The surface this binder covers stretches across a bacterial peptidyl-prolyl cis-trans isomerase, an enzyme that speeds rotation about the peptide bond preceding proline. It includes a pocket lined with aromatic and aliphatic side chains, the strands and loops around it, and a separate greasy patch further along the chain. The binder, a 77-residue miniprotein with three helices, reaches these areas largely through its loops.

Target sequence: MKSRVVTFHYTLHDTEGNLIDSSEGKTPLSYLEGVGNIISGLEEEMKKMETGEKKKINVSAEKAYGIKDPDLIFDVPRSQFPPNEDLQIGMMFQTDEPDKVFTITELQEESVIVDGNHPLAGVDLVFDVELTGIREATQEEISHGHVHGEGGHHHH

Starting binder: MKKFKKLSKYEELEVLLQEMILYKMPNNYIEHAKKIKELMKELGFDYKKYDYDKAETVEARLAALKELLEAVRKKRQ

A model of the two together, with the target as the first chain:
């Protein structure tokens, strides 16, 4: 099969309708198929689409940013945080061992819940996509494994 | 778990950029993007010089993010 460069617009919500990301008002995003730069669940569906097509695509967390690792979620006594720190949801902390970053996700009376997962781990996604362009990849793009951007040299 | 250390603003920015670089696209999450811009403003980085949102390709966006990450690492104490 011929390698393609696909250009698309998208709007991304979670299953509760919360807006997560959008290309609206920006240039569409171009990618080289088969390189692995796009979420697998999204790329699988876009391979079936034609230029000009609009589609609502549901992507399970497993095929998006992954499922949550429960071993990265802890209920931590406030005494394990710096004294005199006013702890708030969204604050980021690390431990000396391993050098891992945790974010506070819940405040409790004598403890906090921290989470070391990617923020979208465990989130099922709803994409509204529009394919705005499809072209064959050049030999140079295939050889290098990446798209040569808009205004790339066609004169080789 | 051991003792927790609060990240500096440079370290926060570094972590957010690393996440955007390491994870598959789309990766310009609205809340992350707002936090990145806020940190850049507070730390004196010109977002127009490093505006990865104007990139038209995955590769151009990654290159812009990596350039910003290197600049952040260079300024870190």
């Amino acid at each position: 099969m011929k390698s393609r460069v696909v250009t698309f617009h998208y709007t991304l919500h979670d299953t509760e309708g919360n807006l997560i990301d959008s290309s609206e008002g920006k240039t569409p995003l171009s990618y080289l198929e088969g390189v692995g730069n796009i979420i697998s669940g999204l790329e699988e569906e876009m391979k079936k689409m034609e230029t000009g097509e609009k589609k609502k695509i549901n992507v399970s967390a497993e095929k998006a940013y992954g499922i949550k690792d429960p071993d990265l979620i802890f209920d931590v006594p406030r005494s394990q945080f710096p004294p005199n720190e006013d702890l708030q949801i969204g604050m980021m902390f690390q431990t000396d061992e391993p050098d891992k970053v945790f974010t506070i996700t819940e405040l409790q009376e004598e403890s906090v819940i921290v989470d070391g997962n990617h923020p979208l781990a465990g989130v099922d996604l709803v994409f509204d996509v529009e394919l705005t362009g499809i072209r064959e990849a050049t030999q140079e793009e295939i050889s290098h494994g990446h798209v040569h951007g808009e205004g790339g040299h066609h004169h080789h | 778990m051991k003792k927790f250390k609060k990240l500096s603003k440079y370290e926060e920015l570094e972590v957010l950029l690393q996440e955007m670089i390491l994870y598959k696209m789309p990766n310009n999450y609205i809340e992350h993007a707002k936090k990145i811009k806020e940190l850049m403003k507070e730390l004196g980085f010109d977002y127009k010089k490093y505006d990865y949102d104007k990139a038209e390709t995955v590769e151009a966006r990654l290159a812009a993010l990596k350039e910003l990450l290197e600049a952040v690492r260079k300024k870190r104490q």

All structures and binding outcomes here come from computation, not measurement. Each variant is built on the running best, initially the starting binder, and compared with it.

What does Leu7Arg do in the binder's N-terminal loop?

Prediction: Affinity is much lower. Leu7 lies against target Met92, Phe93, Gln94 and Val101, and forms a backbone hydrogen bond with Met92. Arginine keeps only Gln94 and Val101. Losing both the hydrogen bond and nonpolar contact probably explains the drop.

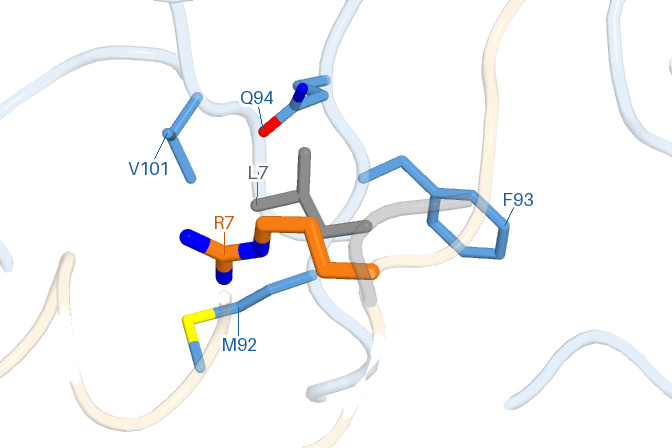
Leu7Arg beside target Met92, Phe93, Gln94 and Val101, with the old side chain gray, the new one orange and target residues blue. The close-ups each come from a single predicted structure, whose polar contacts are dashed; the text counts only contacts that most of the models share.

How does Pro26Trp/Glu56Val fare, changing the loops before the second and third helices?

Prediction: The pair destabilizes the complex. Pro26 sits in the pocket among target Tyr10, Ile39, Leu42 and Phe127, its backbone hydrogen-bonded to Tyr65. Tryptophan keeps only Tyr10, meeting Phe8 and Ile38 instead, and binder Met25 loses its backbone bond to target Asn37. Val56 retains glutamate's contacts with target Thr27 and Ser30. Crowding in the pocket is the likelier cause, though the swaps are not separated.

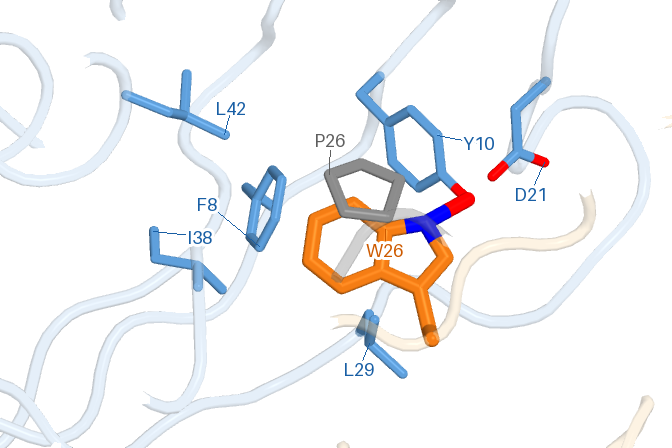
Pro26Trp near target Phe8, Tyr10, Ile38 and Leu42, with the old binder laid onto the new pose.

What about an aromatic ring at position 7, with Leu7Tyr?

Prediction: The modelled interaction gets weaker. Tyrosine reaches the same target residues as leucine, but the backbone bond to Met92 disappears. The larger ring may hold the loop away from the target strand.

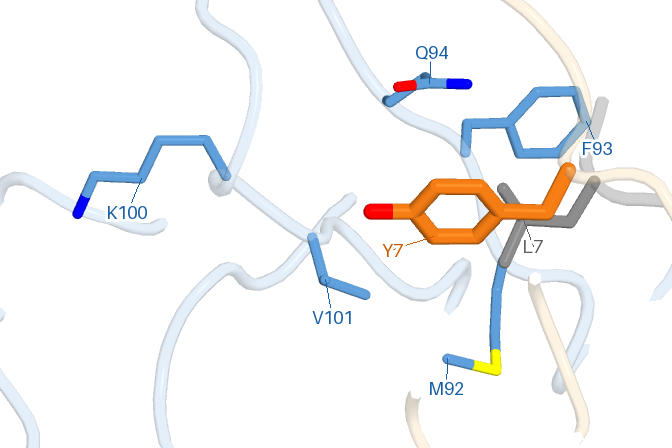
Leu7Tyr with target Met92, Phe93, Gln94 and Val101.

How does the loop after the first helix respond to Met25His?

Prediction: The swap is tolerated. Histidine, like methionine, touches target Leu29 and makes backbone hydrogen bonds with Asn37 and Ile39. This position seems to work largely through its main chain.

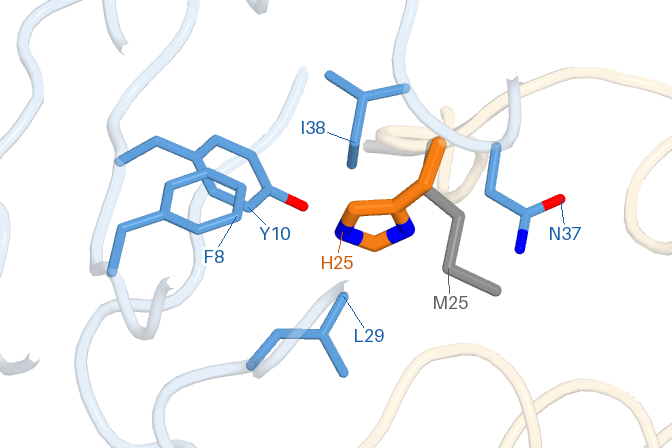
Met25His near target Leu29, Asn37 and Ile38.

What happens near the N-terminus with Phe4Leu?

Prediction: Affinity is about the same. Phe4 nestles among target Val76, Gln80, Phe81, Phe93, Thr95, Phe102 and Val114. Leucine holds on to Phe81, Phe93 and Thr95 but gives up the rest, including a backbone bond to Gln80. The contacts do not explain why this costs so little.

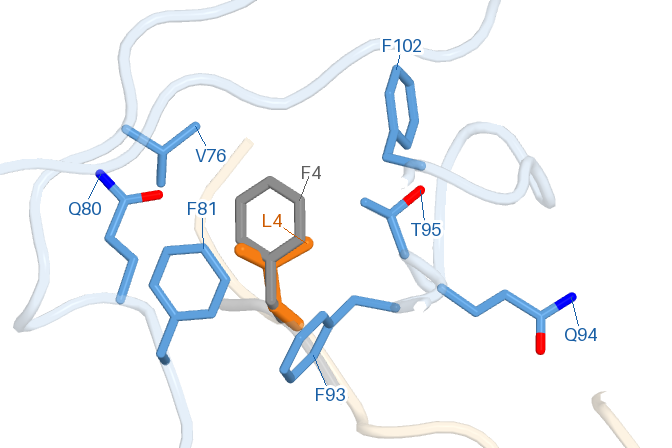
Phe4Leu among target Val76, Gln80, Phe81, Phe93 and Phe102.

Does Glu59His, in the third helix, make a difference?

Prediction: The modelled interaction holds steady. Glutamate touches target His146 and Val147 and hydrogen-bonds to the Val147 backbone. Histidine keeps only His146, suggesting that the bond contributes little.

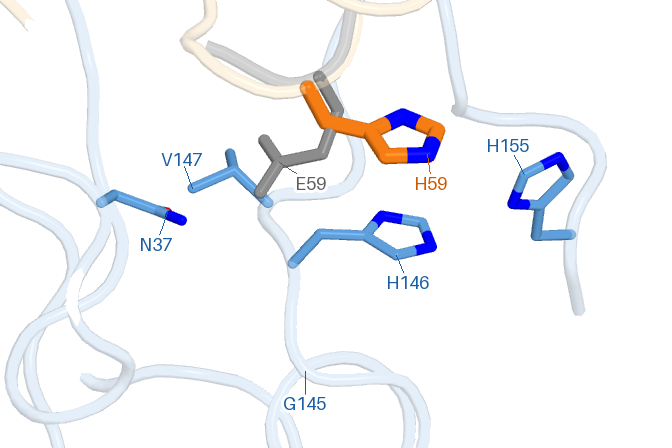
Glu59His beside target His146 and Val147.

Where does Lys24Met, in the loop after the first helix, lead?

Prediction: The swap is damaging. Lysine runs along target Gly36, Asn37, Ile38 and Ile39, whereas methionine only grazes Ile38 and Tyr65. Binder Pro26 also loses target Leu42, so the loop may be seated less well.

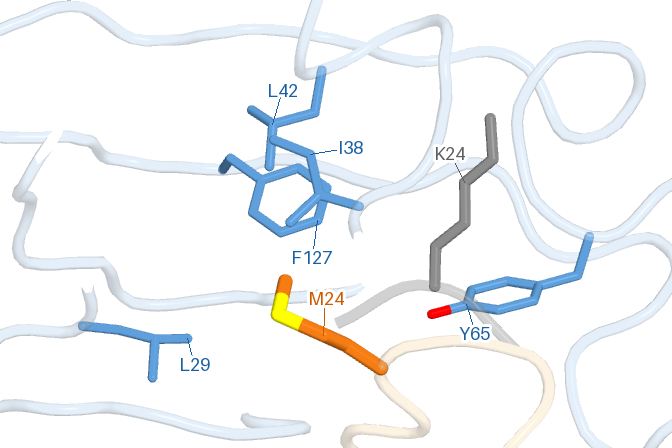
Lys24Met near target Ile38, Leu42 and Tyr65, with the old binder laid onto the new pose.

What comes of removing two loop charges with Lys5Gln/Glu56Thr?

Prediction: The complex is about as stable as before. Gln5 gives up a salt bridge to target Asp96, while Thr56 removes a negative charge near target Glu150. Their backbone bonds, to Gln94 and Ser30 respectively, survive. The charge effects could be small or could cancel.

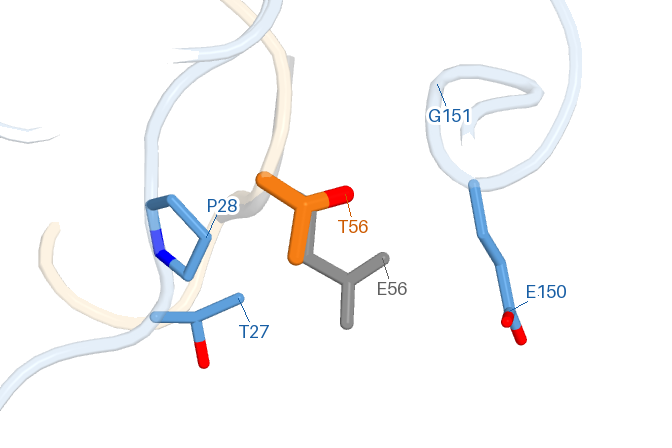
Glu56Thr near target Thr27, Pro28 and Glu150.

How does position 24 take a different swap, Lys24Pro?

Prediction: Affinity is higher, and this variant becomes the running best. Proline keeps target Ile38 and Ile39 while releasing Gly36 and Asn37, and binder Glu19 gains contact with target His118 and Pro119. Proline's ring restricts the backbone, so it may hold the loop in a suitable shape, as flexible methionine could not.

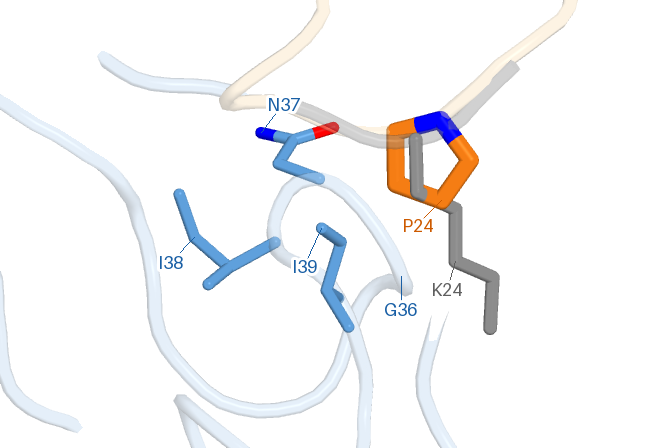
Lys24Pro alongside target Gly36, Asn37, Ile38 and Ile39.

What is the effect of Tyr29Met/Glu56Ile, just ahead of the second and third helices?

Prediction: The pair is tolerated. Tyr29 rests against target Ile20 and Leu120; methionine trades Ile20 for Pro119, staying in nonpolar surroundings. Ile56 preserves the Thr27 contact and the backbone bond to Ser30.

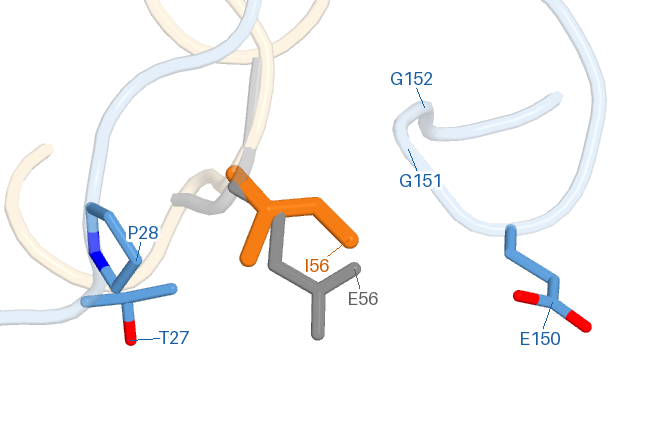
Glu56Ile near target Thr27, Pro28 and Glu150.

How do the two loop swaps in Leu7Phe/Asn27Asp turn out?

Prediction: The modelled interaction weakens. Phenylalanine keeps leucine's neighbours but, like tyrosine, loses the backbone bond to target Met92. Residue 27 only brushes target Asp21 and Tyr65 in either form, though aspartate brings a like charge toward Asp21. Either swap could be responsible.

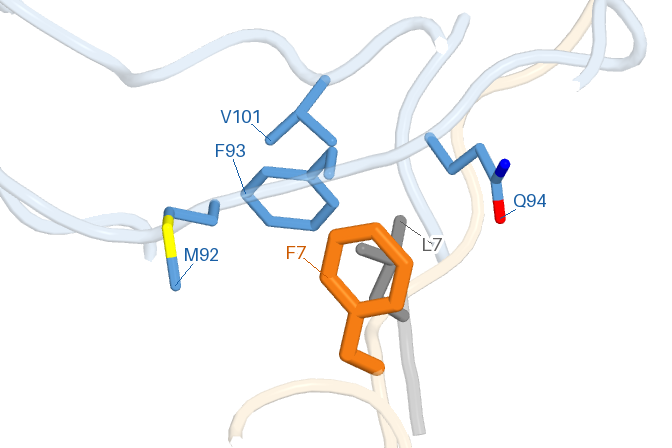
Leu7Phe with target Met92, Phe93, Gln94 and Val101.

Does Lys3Phe change anything in the N-terminal loop?

Prediction: Affinity is essentially unchanged. Both side chains lean on target Gln80, and the ring finds no additional nonpolar partner.

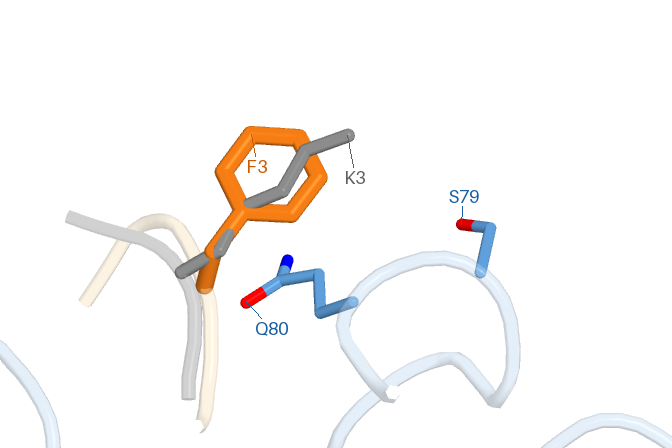
Lys3Phe beside target Ser79 and Gln80.

What follows from lengthening an acid before the third helix, with Asp53Glu?

Prediction: The swap stabilizes the complex and joins Lys24Pro in the running best. Both acids form a salt bridge with target Lys26, though glutamate no longer nestles against it, and binder Glu19 loses its recently gained contacts. The extra methylene might ease the bridge's geometry, but the contacts offer no clear explanation.

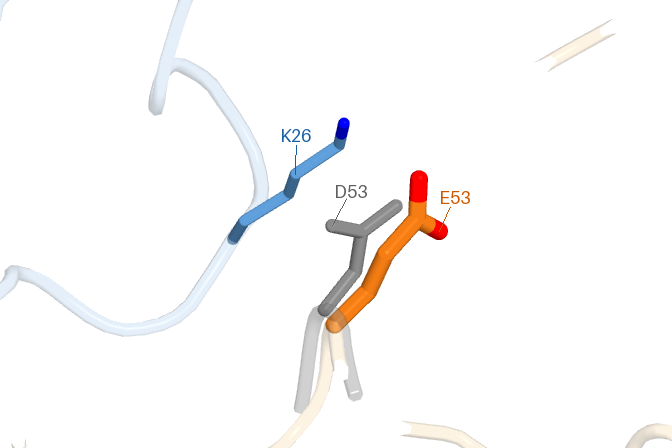
Asp53Glu with target Lys26.

How does Phe4Trp/Glu19Leu perform, altering the N-terminal loop and first helix?

Prediction: The pair is advantageous, and both swaps enter the running best. Tryptophan keeps all of phenylalanine's contacts, adds target Gln94 and gains another hydrogen bond to Gln80. Leu19 settles against target Pro119, which glutamate only skimmed. A fuller greasy patch and a nonpolar partner for proline are both plausible benefits, and the credit cannot be divided.

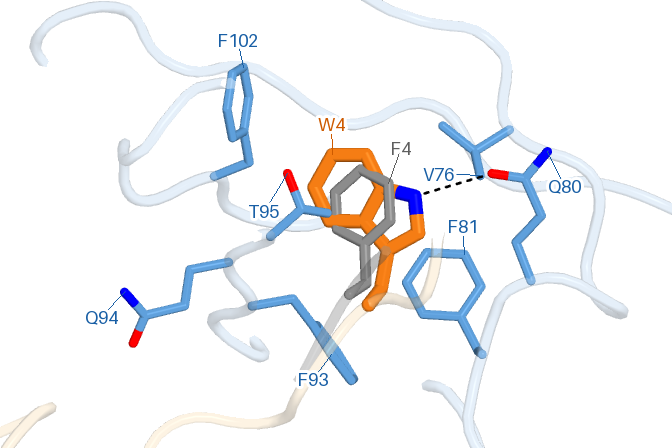
Phe4Trp among target Gln80, Phe81, Phe93, Gln94 and Phe102.

What do the loop swaps Lys5Arg/Glu56Ala bring?

Prediction: The modelled interaction is about equally strong. Arginine adds a hydrogen bond to target Gln94, while alanine loses contact with target Thr27. Both positions again keep their backbone bonds.

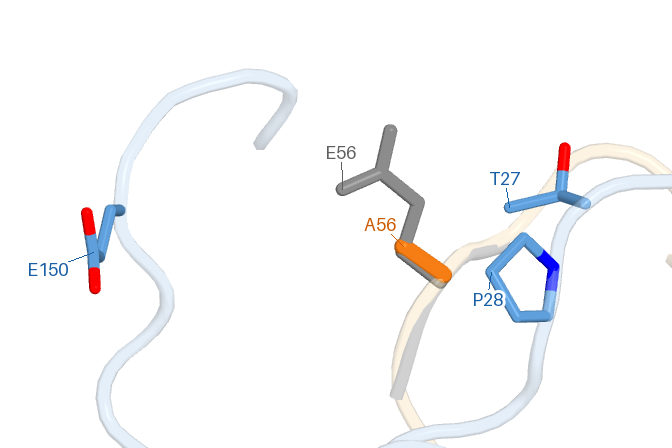
Glu56Ala near target Thr27, Pro28 and Glu150.

What if position 3 exchanges one base for another, as in Lys3Arg?

Prediction: The swap is tolerated. Lysine now makes only glancing contact with target Gln80, Gln94 and Thr95. Arginine also approaches Asp96, but forms no salt bridge.

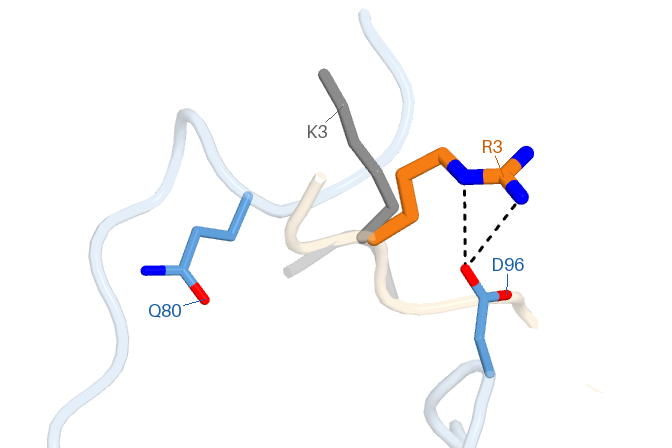
Lys3Arg near target Gln80 and Asp96.

How does a branched, nonpolar side chain do with Lys5Ile?

Prediction: Affinity stays about level. Isoleucine touches target Asp96 and retains the backbone bond to Gln94, as glutamine and arginine did. That bond appears indifferent to the side chain.

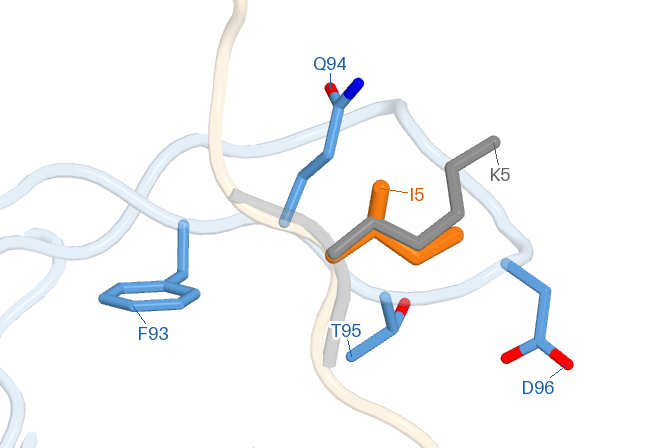
Lys5Ile beside target Gln94, Thr95 and Asp96.

What does Glu56Asn do on its own?

Prediction: It neither stabilizes nor destabilizes the complex appreciably. Asparagine loses target Thr27 but keeps the backbone bond to Ser30, like every residue tried here. This tolerance also points toward Pro26Trp as the damaging half of Pro26Trp/Glu56Val.

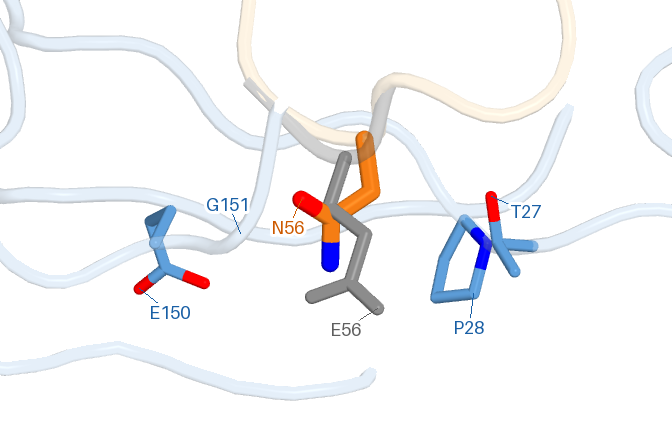
Glu56Asn near target Thr27, Pro28 and Glu150.

The best design overall carries Phe4Trp/Glu19Leu/Lys24Pro/Asp53Glu. Its predicted affinity is far higher than the starting binder's, and its interface is modelled with confidence.

Final binder: MKKWKKLSKYEELEVLLQLMILYPMPNNYIEHAKKIKELMKELGFDYKKYDYEKAETVEARLAALKELLEAVRKKRQ

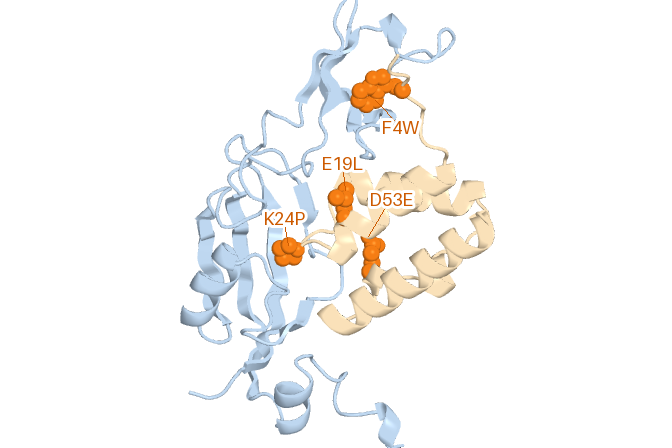
The final complex, with the target pale blue, the binder pale orange and the side chains that differ from the start as orange spheres.

So what does this target want? At the pocket, the predictions favor a compact, probably rigid binder loop. Pro26 sits among the target's aromatic residues, Pro24 lies against target Ile38 and Ile39, and residue 25 supplies backbone hydrogen bonds between them. Avoid methionine at 24 and, most likely, tryptophan at 26.

At the greasy patch, the predictions favor leucine at binder position 7, with its backbone bond to target Met92 intact. Every variant with arginine or an aromatic ring there loses that bond and some predicted affinity. Position 4 accepts nonpolar side chains of different sizes, and the favored combination is tryptophan there with leucine at 19, facing target Pro119.

Elsewhere, glutamate is favored over aspartate at binder position 53, opposite target Lys26. Positions 5 and 56 tolerate varied side chains while keeping their backbone bonds to target Gln94 and Ser30, and the swaps tried at 3 and 59 make little predicted difference.